# Nanobody variants against SsrA-binding protein

The target was SsrA-binding protein from Listeria monocytogenes serotype 4b.

Target sequence: MPKGDGKLVAQNKKARHDYAIEETFEAGIVLQGTEIKSVRNARVNLKDSYARIDKGEIFLHNMHISPYEQGNRYNHDPLRTRKLLLHKKQISRLIGETKESGYSIVPLKMYIKDGYAKVLIGVARGKKKYDKRQDLKQKEAKRDIERAFKERQQ

Starting nanobody, numbered sequentially along the chain: QVQLQESGGGLVQPGSSLRLSCAASGFDIDKYAMHWVRQAPGKGPEWVSIISAYGGDTNYATSVKGRFSISRDNPSKTLYLQMNSLRPEDSAVYYCARKKLGGGYDPNGRPKYYRGQGTQVTVSS

In silico complex, binder last:
């Protein structure tokens, strides 16, 4: 059963609490220097991180990777912006879908799979802040789906 | 490609229970939020329930809260709706649905949905 999610490194518990997730994607991540060693030691924090698409590529912001102690000669910024790796079709799909307002792209967890660092990202539509706006988000989703069913007519 | 097939409907008496199933093919069900929607004759569609992607957060229309429970079994790619304490006003065709992402938007950016053929639930004495 090689299809497991690999070895968990970090979870974004706040994001799962704050957002209803509409879809997820597994992404690779471009790391520098000794960051992979810090990742394998679970020295990663996903709290308040987010992804944005810029010029046809997708970037993860505000993710903290602690410096690797034995490699401190590499002075990477722990919070540097990091490129995520998705297939071009997936990025194009996300670009098209994000033209509609009200979505966020958030990292949900990070893990090691087949020797590579992976980040599970989620698309969270219509939610800006915590919990008390779930009633509003439900009303928007209800309206959208009921309208779509009505237009199908049959 | 993406296909959804509802089953488990039937004719039952008030107060009875039914469990609806929705078999998914062409995608991994755990990666998408899934919905149940119902439509009674002569009425507009009524959203019933959602289960979120990844985690499993759920929510329900007020008309069914406490009586209906949405769940899924990701290995079998199957979505469920457990319906308890059924009432005549629950009679409808029930559909499962998944949002189309990408090219499914209309010109105004409104989302579109995959759905199945539906399964008829009739609650009558």
């Amino acid at each position: 059963m090689p299809k497991g999610d690999g070895k968990l490194v970090a979870q974004n518990k706040k994001a799962r609490h704050d957002y209803a997730i509409e879809e997820t994607f597994e992404a690779g991540i471009v790391l520098q220097g000794t960051e992979i060693k810090s990742v394998r030691n679970a020295r990663v924090n996903l709290k308040d991180s987010y992804a944005r698409i810029d010029k046809g590529e997708i970037f993860l912001h505000n993710m903290h990777i602690s410096p690797y102690e034995q490699g401190n000669r590499y002075n990477h910024d722990p919070l540097r912006t990091r490129k995520l790796l998705l297939h071009k079709k997936q990025i194009s799909r996300l670009i098209g879908e994000t033209k509609e307002s009200g979505y966020s792209i958030v990292p949900l967890k990070m893990y090691i799979k087949d020797g590579y660092a992976k980040v599970l990202i989620g698309v969270a539509r219509g939610k800006k802040k915590y919990d008390k706006r779930q009633d509003l988000k439900q009303k928007e989703a209800k309206r959208d789906i009921e309208r779509a069913f009505k237009e199908r007519q049959q | 490609q993406v296909q959804l097939q509802e089953s488990g409907g039937g004719l039952v008496q008030p107060g009875s229970s039914l469990r609806l199933s929705c078999a998914a093919s062409g995608f991994d069900i755990d990666k998408y939020a899934m919905h149940w929607v119902r439509q009674a004759p002569g009425k507009g569609p009524e959203w019933v329930s959602i289960i979120s992607a990844y985690g499993g957060d759920t929510n329900y229309a007020t008309s069914v809260k406490g009586r209906f429970s949405i769940s899924r079994d990701n290995p079998s790619k199957t979505l469920y709706l457990q319906m308890n304490s059924l009432r005549p006003e629950d009679s409808a065709v029930y559909y499962c649905a998944r949002k189309k992402l990408g090219g499914g938007y209309d010109p105004n950016g409104r989302p579109k949905y995959y759905r199945g053929q539906g399964t008829q639930v009739t609650v009558s004495s």

All structures and binding effects here were computed, and confirming them would take experiments.

## 1. Ala53 to Gly

Changing Ala53 to Gly in the binder's CDR2 gave a predicted loss in binding. Alanine had rested against target Ile21 and Glu22, with a backbone hydrogen bond to Ile21. The variant could not be placed reliably, but losing the methyl group may have reduced packing and loosened the backbone.

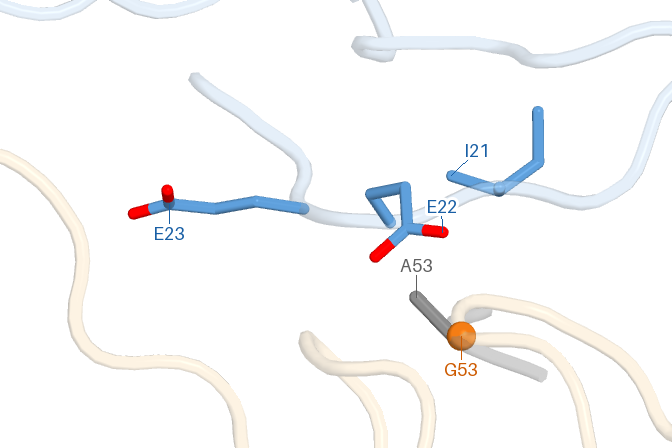
Ala53 to Gly near target Ile21, Glu22 and Glu23, with the old side chain in gray, the new in orange and target residues in blue. The close-ups each come from a single predicted structure, whose polar contacts are dashed; the text follows the consensus of the predictions, so the two can differ.

## 2. Ala53 to Phe

With Ala53 changed to Phe, the binder was predicted to bind more weakly than the starting design. No dependable pose emerged. A phenyl ring may have been too bulky where alanine had let the two backbones meet.

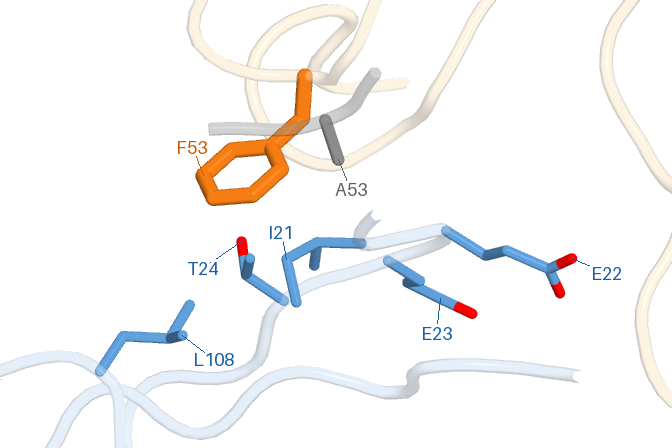
Ala53 to Phe, overlaid on the earlier pose, with target Ile21, Glu22, Glu23, Thr24 and Leu108.

## 3. Arg110 to Asn

Arg110 to Asn, in CDR3, brought a predicted loss. Arginine had formed a salt bridge with target Glu151 and lain against target Arg147 despite their shared charge. A short, neutral amide could not keep that salt bridge, a possible cause of the loss, though the variant's pose was uncertain.

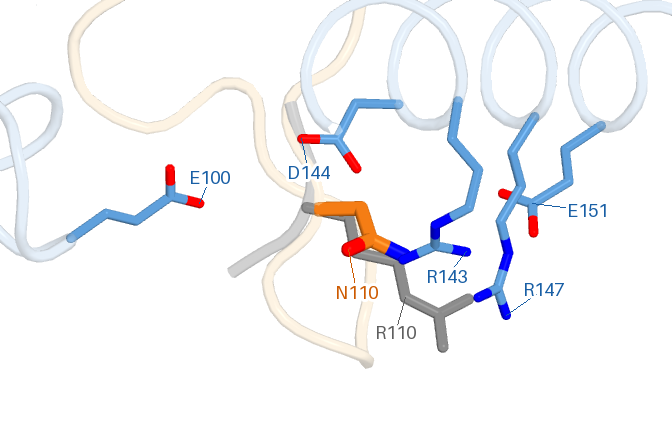
Arg110 to Asn with target Asp144, Arg147 and Glu151.

## 4. Lys99 to Trp

The CDR3 change Lys99 to Trp was predicted to weaken binding. Lysine had only grazed target Glu22, and the variant gave no trustworthy pose. A large, uncharged ring perhaps suited this acidic neighbour less well than a flexible, positive side chain.

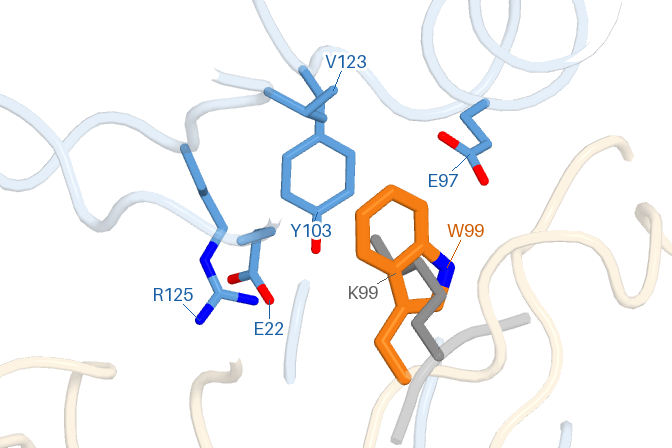
Binder Lys99 to Trp with target Glu22, Glu97, Tyr103 and Arg125.

## 5. Ser52 to Tyr

With Ser52 changed to Tyr in CDR2, the binder was predicted to bind much more tightly. Serine had scarcely reached target Ile21, whereas tyrosine lay across target Ala20, Ile21 and Glu22. The ring probably added buried surface beside the existing backbone hydrogen bonds. This variant became the best design so far.

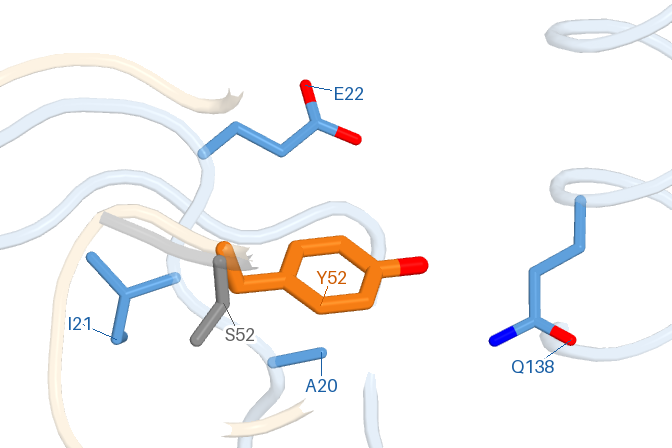
Ser52 to Tyr with target Ala20, Ile21, Glu22 and Gln138.

## 6. Arg110 to Asp

Arg110 to Asp, made on the Tyr52 design, produced a predicted loss. The salt bridge to target Glu151 gave way to one with target Arg147, but aspartate also sat near the negative target Asp144. Binder Tyr52 lost its contact with target Glu22, while binder Tyr32 gained a hydrogen bond to target Arg93. Repulsion and lost contacts may have outweighed the new bonds.

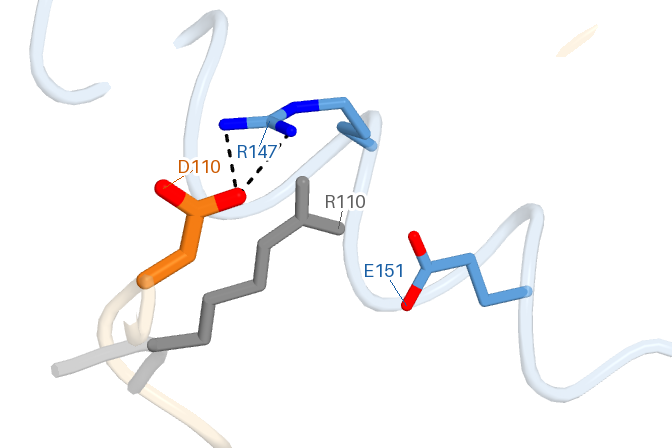
Arg110 to Asp with target Arg147 and Glu151.

## 7. Gly104 to Asp

Changing Gly104 to Asp in CDR3 left predicted binding about the same. Glycine had brushed target Ser92, and aspartate found no lasting partner. Elsewhere, binder Lys99 gained a salt bridge to target Glu97, while binder Asp106 approached the like-charged target Glu151. These effects may have cancelled, and the change was not kept.

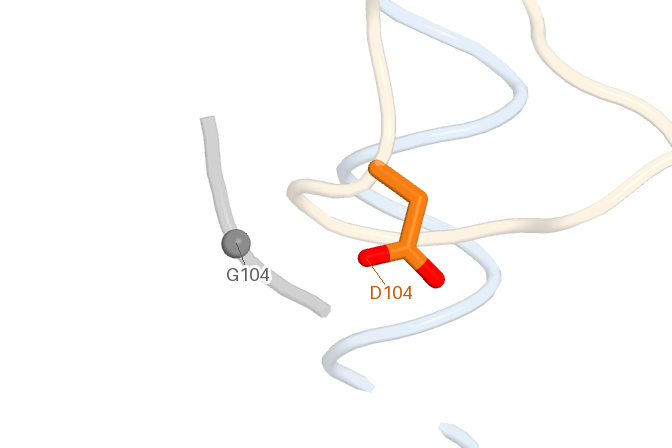
Gly104 to Asp, with the old binder overlaid on the new pose and no target residue near enough to draw.

## 8. Tyr52 to Glu

Tyr52 to Glu caused a large predicted loss. Glutamate touched only target Ala20, giving up the ring's contacts with Ile21 and Glu22. New hydrogen bonds from binder Tyr32 to target Glu23 and from binder Lys99 to target Tyr103 did not compensate. The smaller, negative side chain was probably a poor cover for this partly hydrophobic, partly acidic stretch.

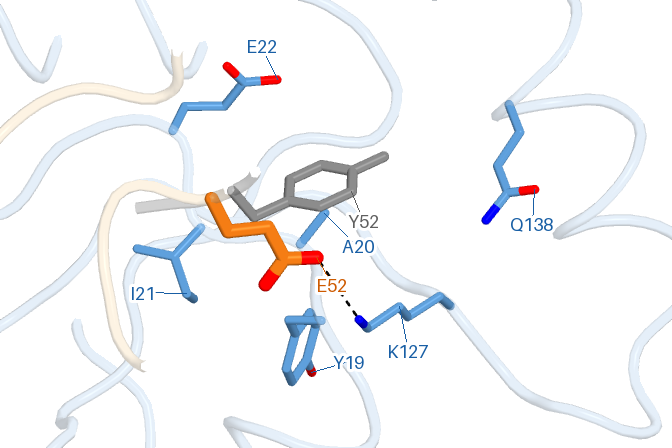
Tyr52 to Glu with target Tyr19, Ala20, Ile21 and Glu22.

## 9. Ala53 to Ile

The Ala53 to Ile variant was predicted to bind far more weakly than the best design so far. In that design, alanine fitted against target Ile21, Glu22 and Glu23 and kept its backbone bond to Ile21. Isoleucine yielded no reliable pose. Together with the glycine and phenylalanine results, this suggested a site that benefited from a methyl group but had little room for more.

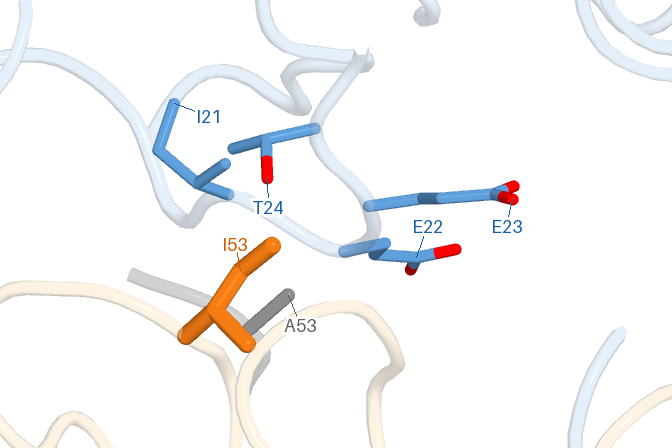
Ala53 to Ile with target Ile21, Glu22, Glu23 and Thr24.

## 10. Tyr105 to Gln

Tyr105 to Gln, in CDR3, brought a large predicted gain. In the best design so far, tyrosine had leaned on target Lys99, whereas glutamine settled against target Gly96. Binder Gly104 gained a hydrogen bond between its backbone and that of Gly96, and the binder's own Lys99 gained a backbone hydrogen bond to target Arg93. The slimmer, more flexible side chain may have let the loop seat closer to this helix. The change was carried forward alongside Tyr52.

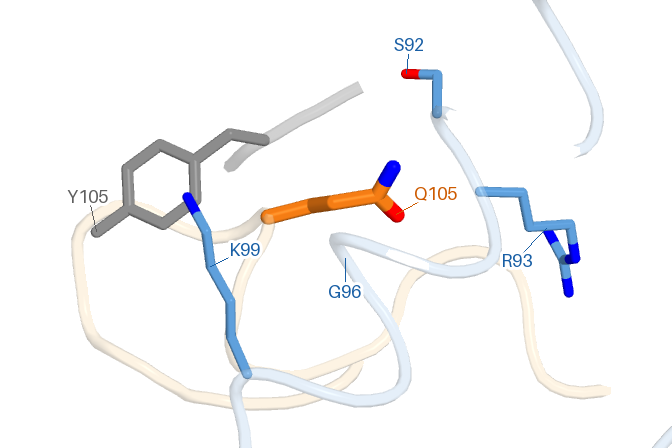
Tyr105 to Gln with target Ser92, Arg93, Gly96 and Lys99.

## 11. Tyr113 to Val

Changing Tyr113 to Val in CDR3 was predicted to weaken binding relative to the design with Tyr52 and Gln105. Tyrosine had covered target Ile145 and Ala148, while valine met Ala148 and Phe149. Binder Trp47 and Tyr32 gained contacts, but others disappeared, including the salt bridge from binder Asp57 to target Lys128. The shorter side chain may have shifted the binder on the target's C-terminal helix.

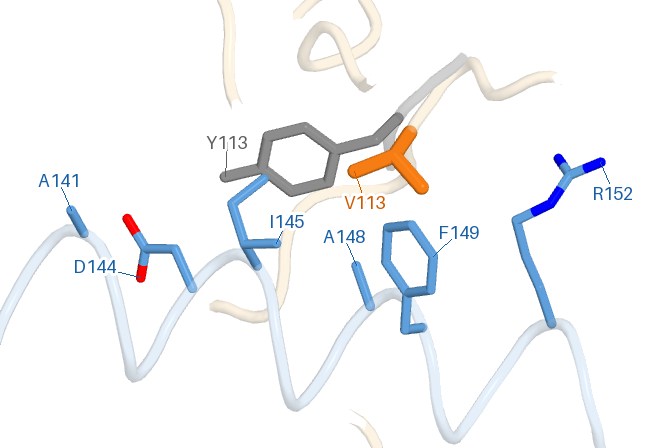
Tyr113 to Val with target Ile145, Ala148 and Phe149.

## 12. Lys99 to Asn

Binder Lys99 to Asn gave a large predicted loss. Although near the positive target Arg125, lysine had formed salt bridges with target Glu22 and Glu97, a hydrogen bond to Tyr103 and a backbone bond to Arg93. Asparagine made only a hydrogen bond to Glu22, and the backbone bonds from binder Lys100 and Gly104 to the target also vanished. Lysine's reach and charge appeared to help anchor the loop.

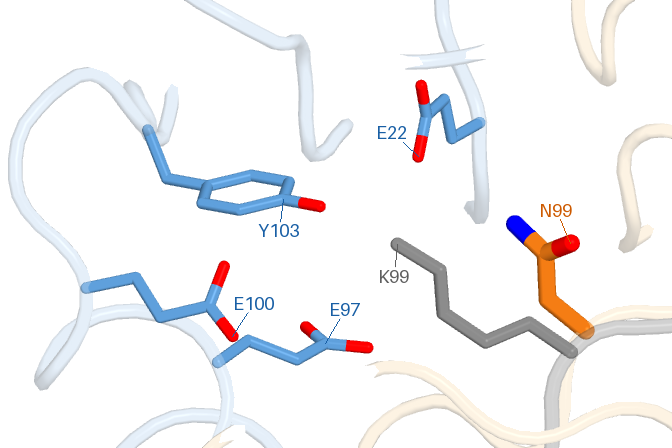
Binder Lys99 to Asn with target Glu22, Glu97, Glu100 and Tyr103.

## 13. Lys99 to Glu

With Lys99 changed to Glu, the binder was predicted to bind much more weakly. Both of lysine's salt bridges disappeared, leaving a negative charge beside target Glu22. Binder Asp57 and Gly104 also lost their bonds to the target. Repulsion probably contributed, although the asparagine result suggested that removing lysine was costly in itself.

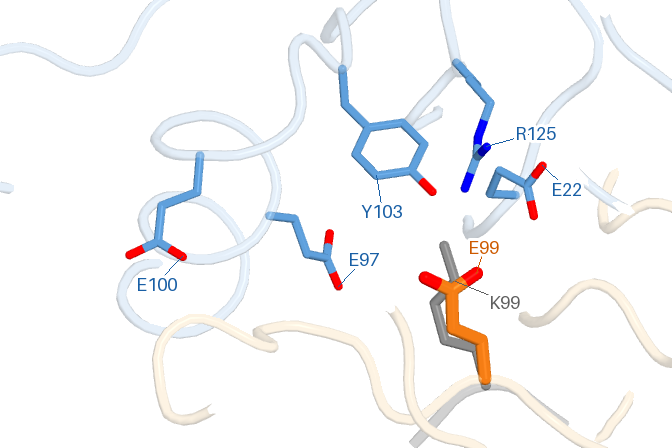
Binder Lys99 to Glu with target Glu22, Glu97, Tyr103 and Arg125.

## 14. Tyr113 to His

Tyr113 to His led to a predicted loss. Histidine kept the contact with target Ile145 but not Ala148. Binder Leu101 gained a contact with target Glu97, yet binder Lys99, Lys100 and Gly104 lost their backbone hydrogen bonds to the target. Neither histidine nor valine spanned both Ile145 and Ala148, which may explain the preference for tyrosine.

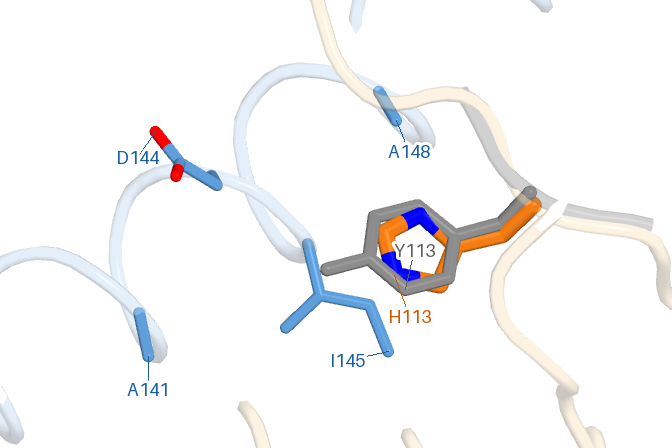
Tyr113 to His with target Ala141, Asp144, Ile145 and Ala148.

## 15. Arg98 to Gln

The CDR3 variant Arg98 to Gln was predicted to bind far more weakly. Arginine had sat near the like-charged target Arg93, and glutamine made no stable target contact. Binder Tyr52 and Ala53 both lost packing against target Glu22, binder Asp57 switched from target Lys128 to Lys127, and binder Leu101 met target Arg93. The local contacts did not explain the loss, though arginine may have supported the loop's shape.

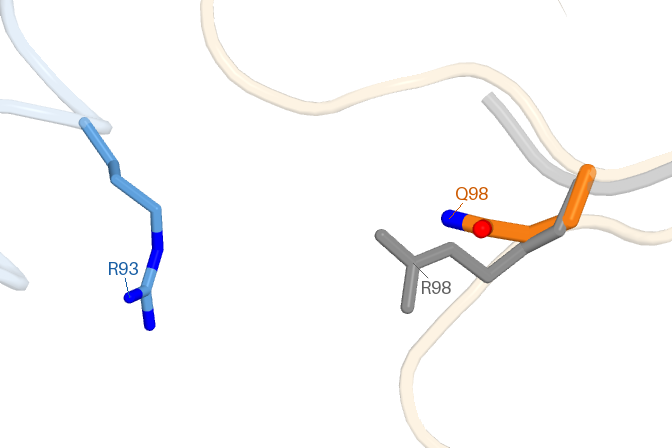
Arg98 to Gln with target Arg93.

## 16. Gly102 to Leu

Gly102 to Leu, in CDR3, resulted in a predicted loss. Glycine had lightly touched target Gly96, Glu97 and Glu100, while leucine held no consistent contact. The backbone bonds from binder Lys99 and Lys100 to target Arg93, and from binder Gly104 to target Gly96, were lost. Glycine may have allowed a turn that leucine could not readily adopt.

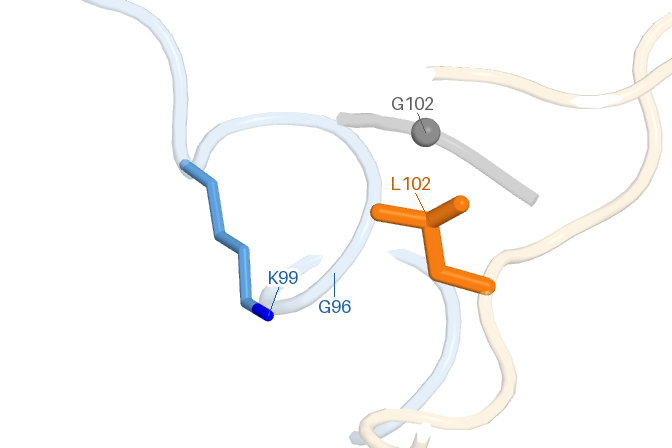
Gly102 to Leu, with the old binder overlaid on the new pose, near target Gly96 and Lys99.

## The final design and what the predictions favored

The best design overall carried Ser52 to Tyr and Tyr105 to Gln. It had a confidently modelled interface and was predicted to bind much more tightly than the starting nanobody.

Final sequence: QVQLQESGGGLVQPGSSLRLSCAASGFDIDKYAMHWVRQAPGKGPEWVSIIYAYGGDTNYATSVKGRFSISRDNPSKTLYLQMNSLRPEDSAVYYCARKKLGGGQDPNGRPKYYRGQGTQVTVSS

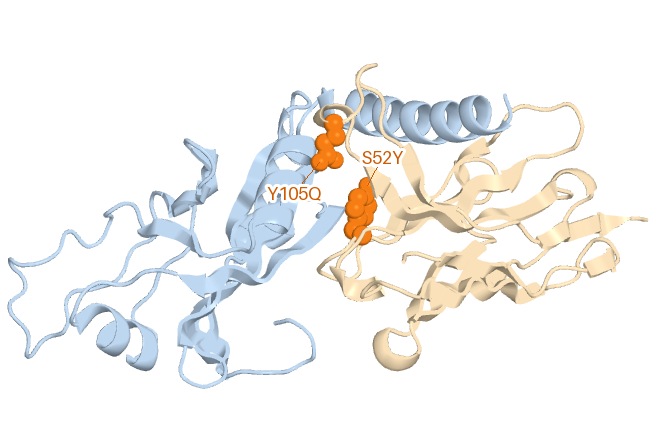
The final complex, with the target in pale blue, the binder in pale orange and the Tyr52 and Gln105 side chains as orange spheres.

Along target Ala20 to Thr24, the predictions favored backbone pairing through binder Lys31, Ala33 and Ala53, with a broad aromatic side chain at position 52. Glutamate was disfavored at 52, as were both glycine and bulky residues at 53.

Along the target helix bearing Arg93 and Gly96, they favored a closely seated CDR3. That meant glutamine over tyrosine at binder position 105, glycine at 102, and a long, positive lysine at 99 reaching target Glu22 and Glu97.

On the target's C-terminal helix, binder Tyr113 was preferred to smaller replacements. Framework residues Val37, Pro45, Trp47 and Tyr95 supplied hydrophobic packing around target Ile145 and Phe149, although no variant tested them.

The predictions also argued against removing a charge merely because a like charge lay nearby, since binder Arg98 and Arg110 outperformed every replacement tried. The changes to avoid were those that crowded the paired backbones, took away the charge at binder position 99 or cost CDR3 its backbone bonds to the target.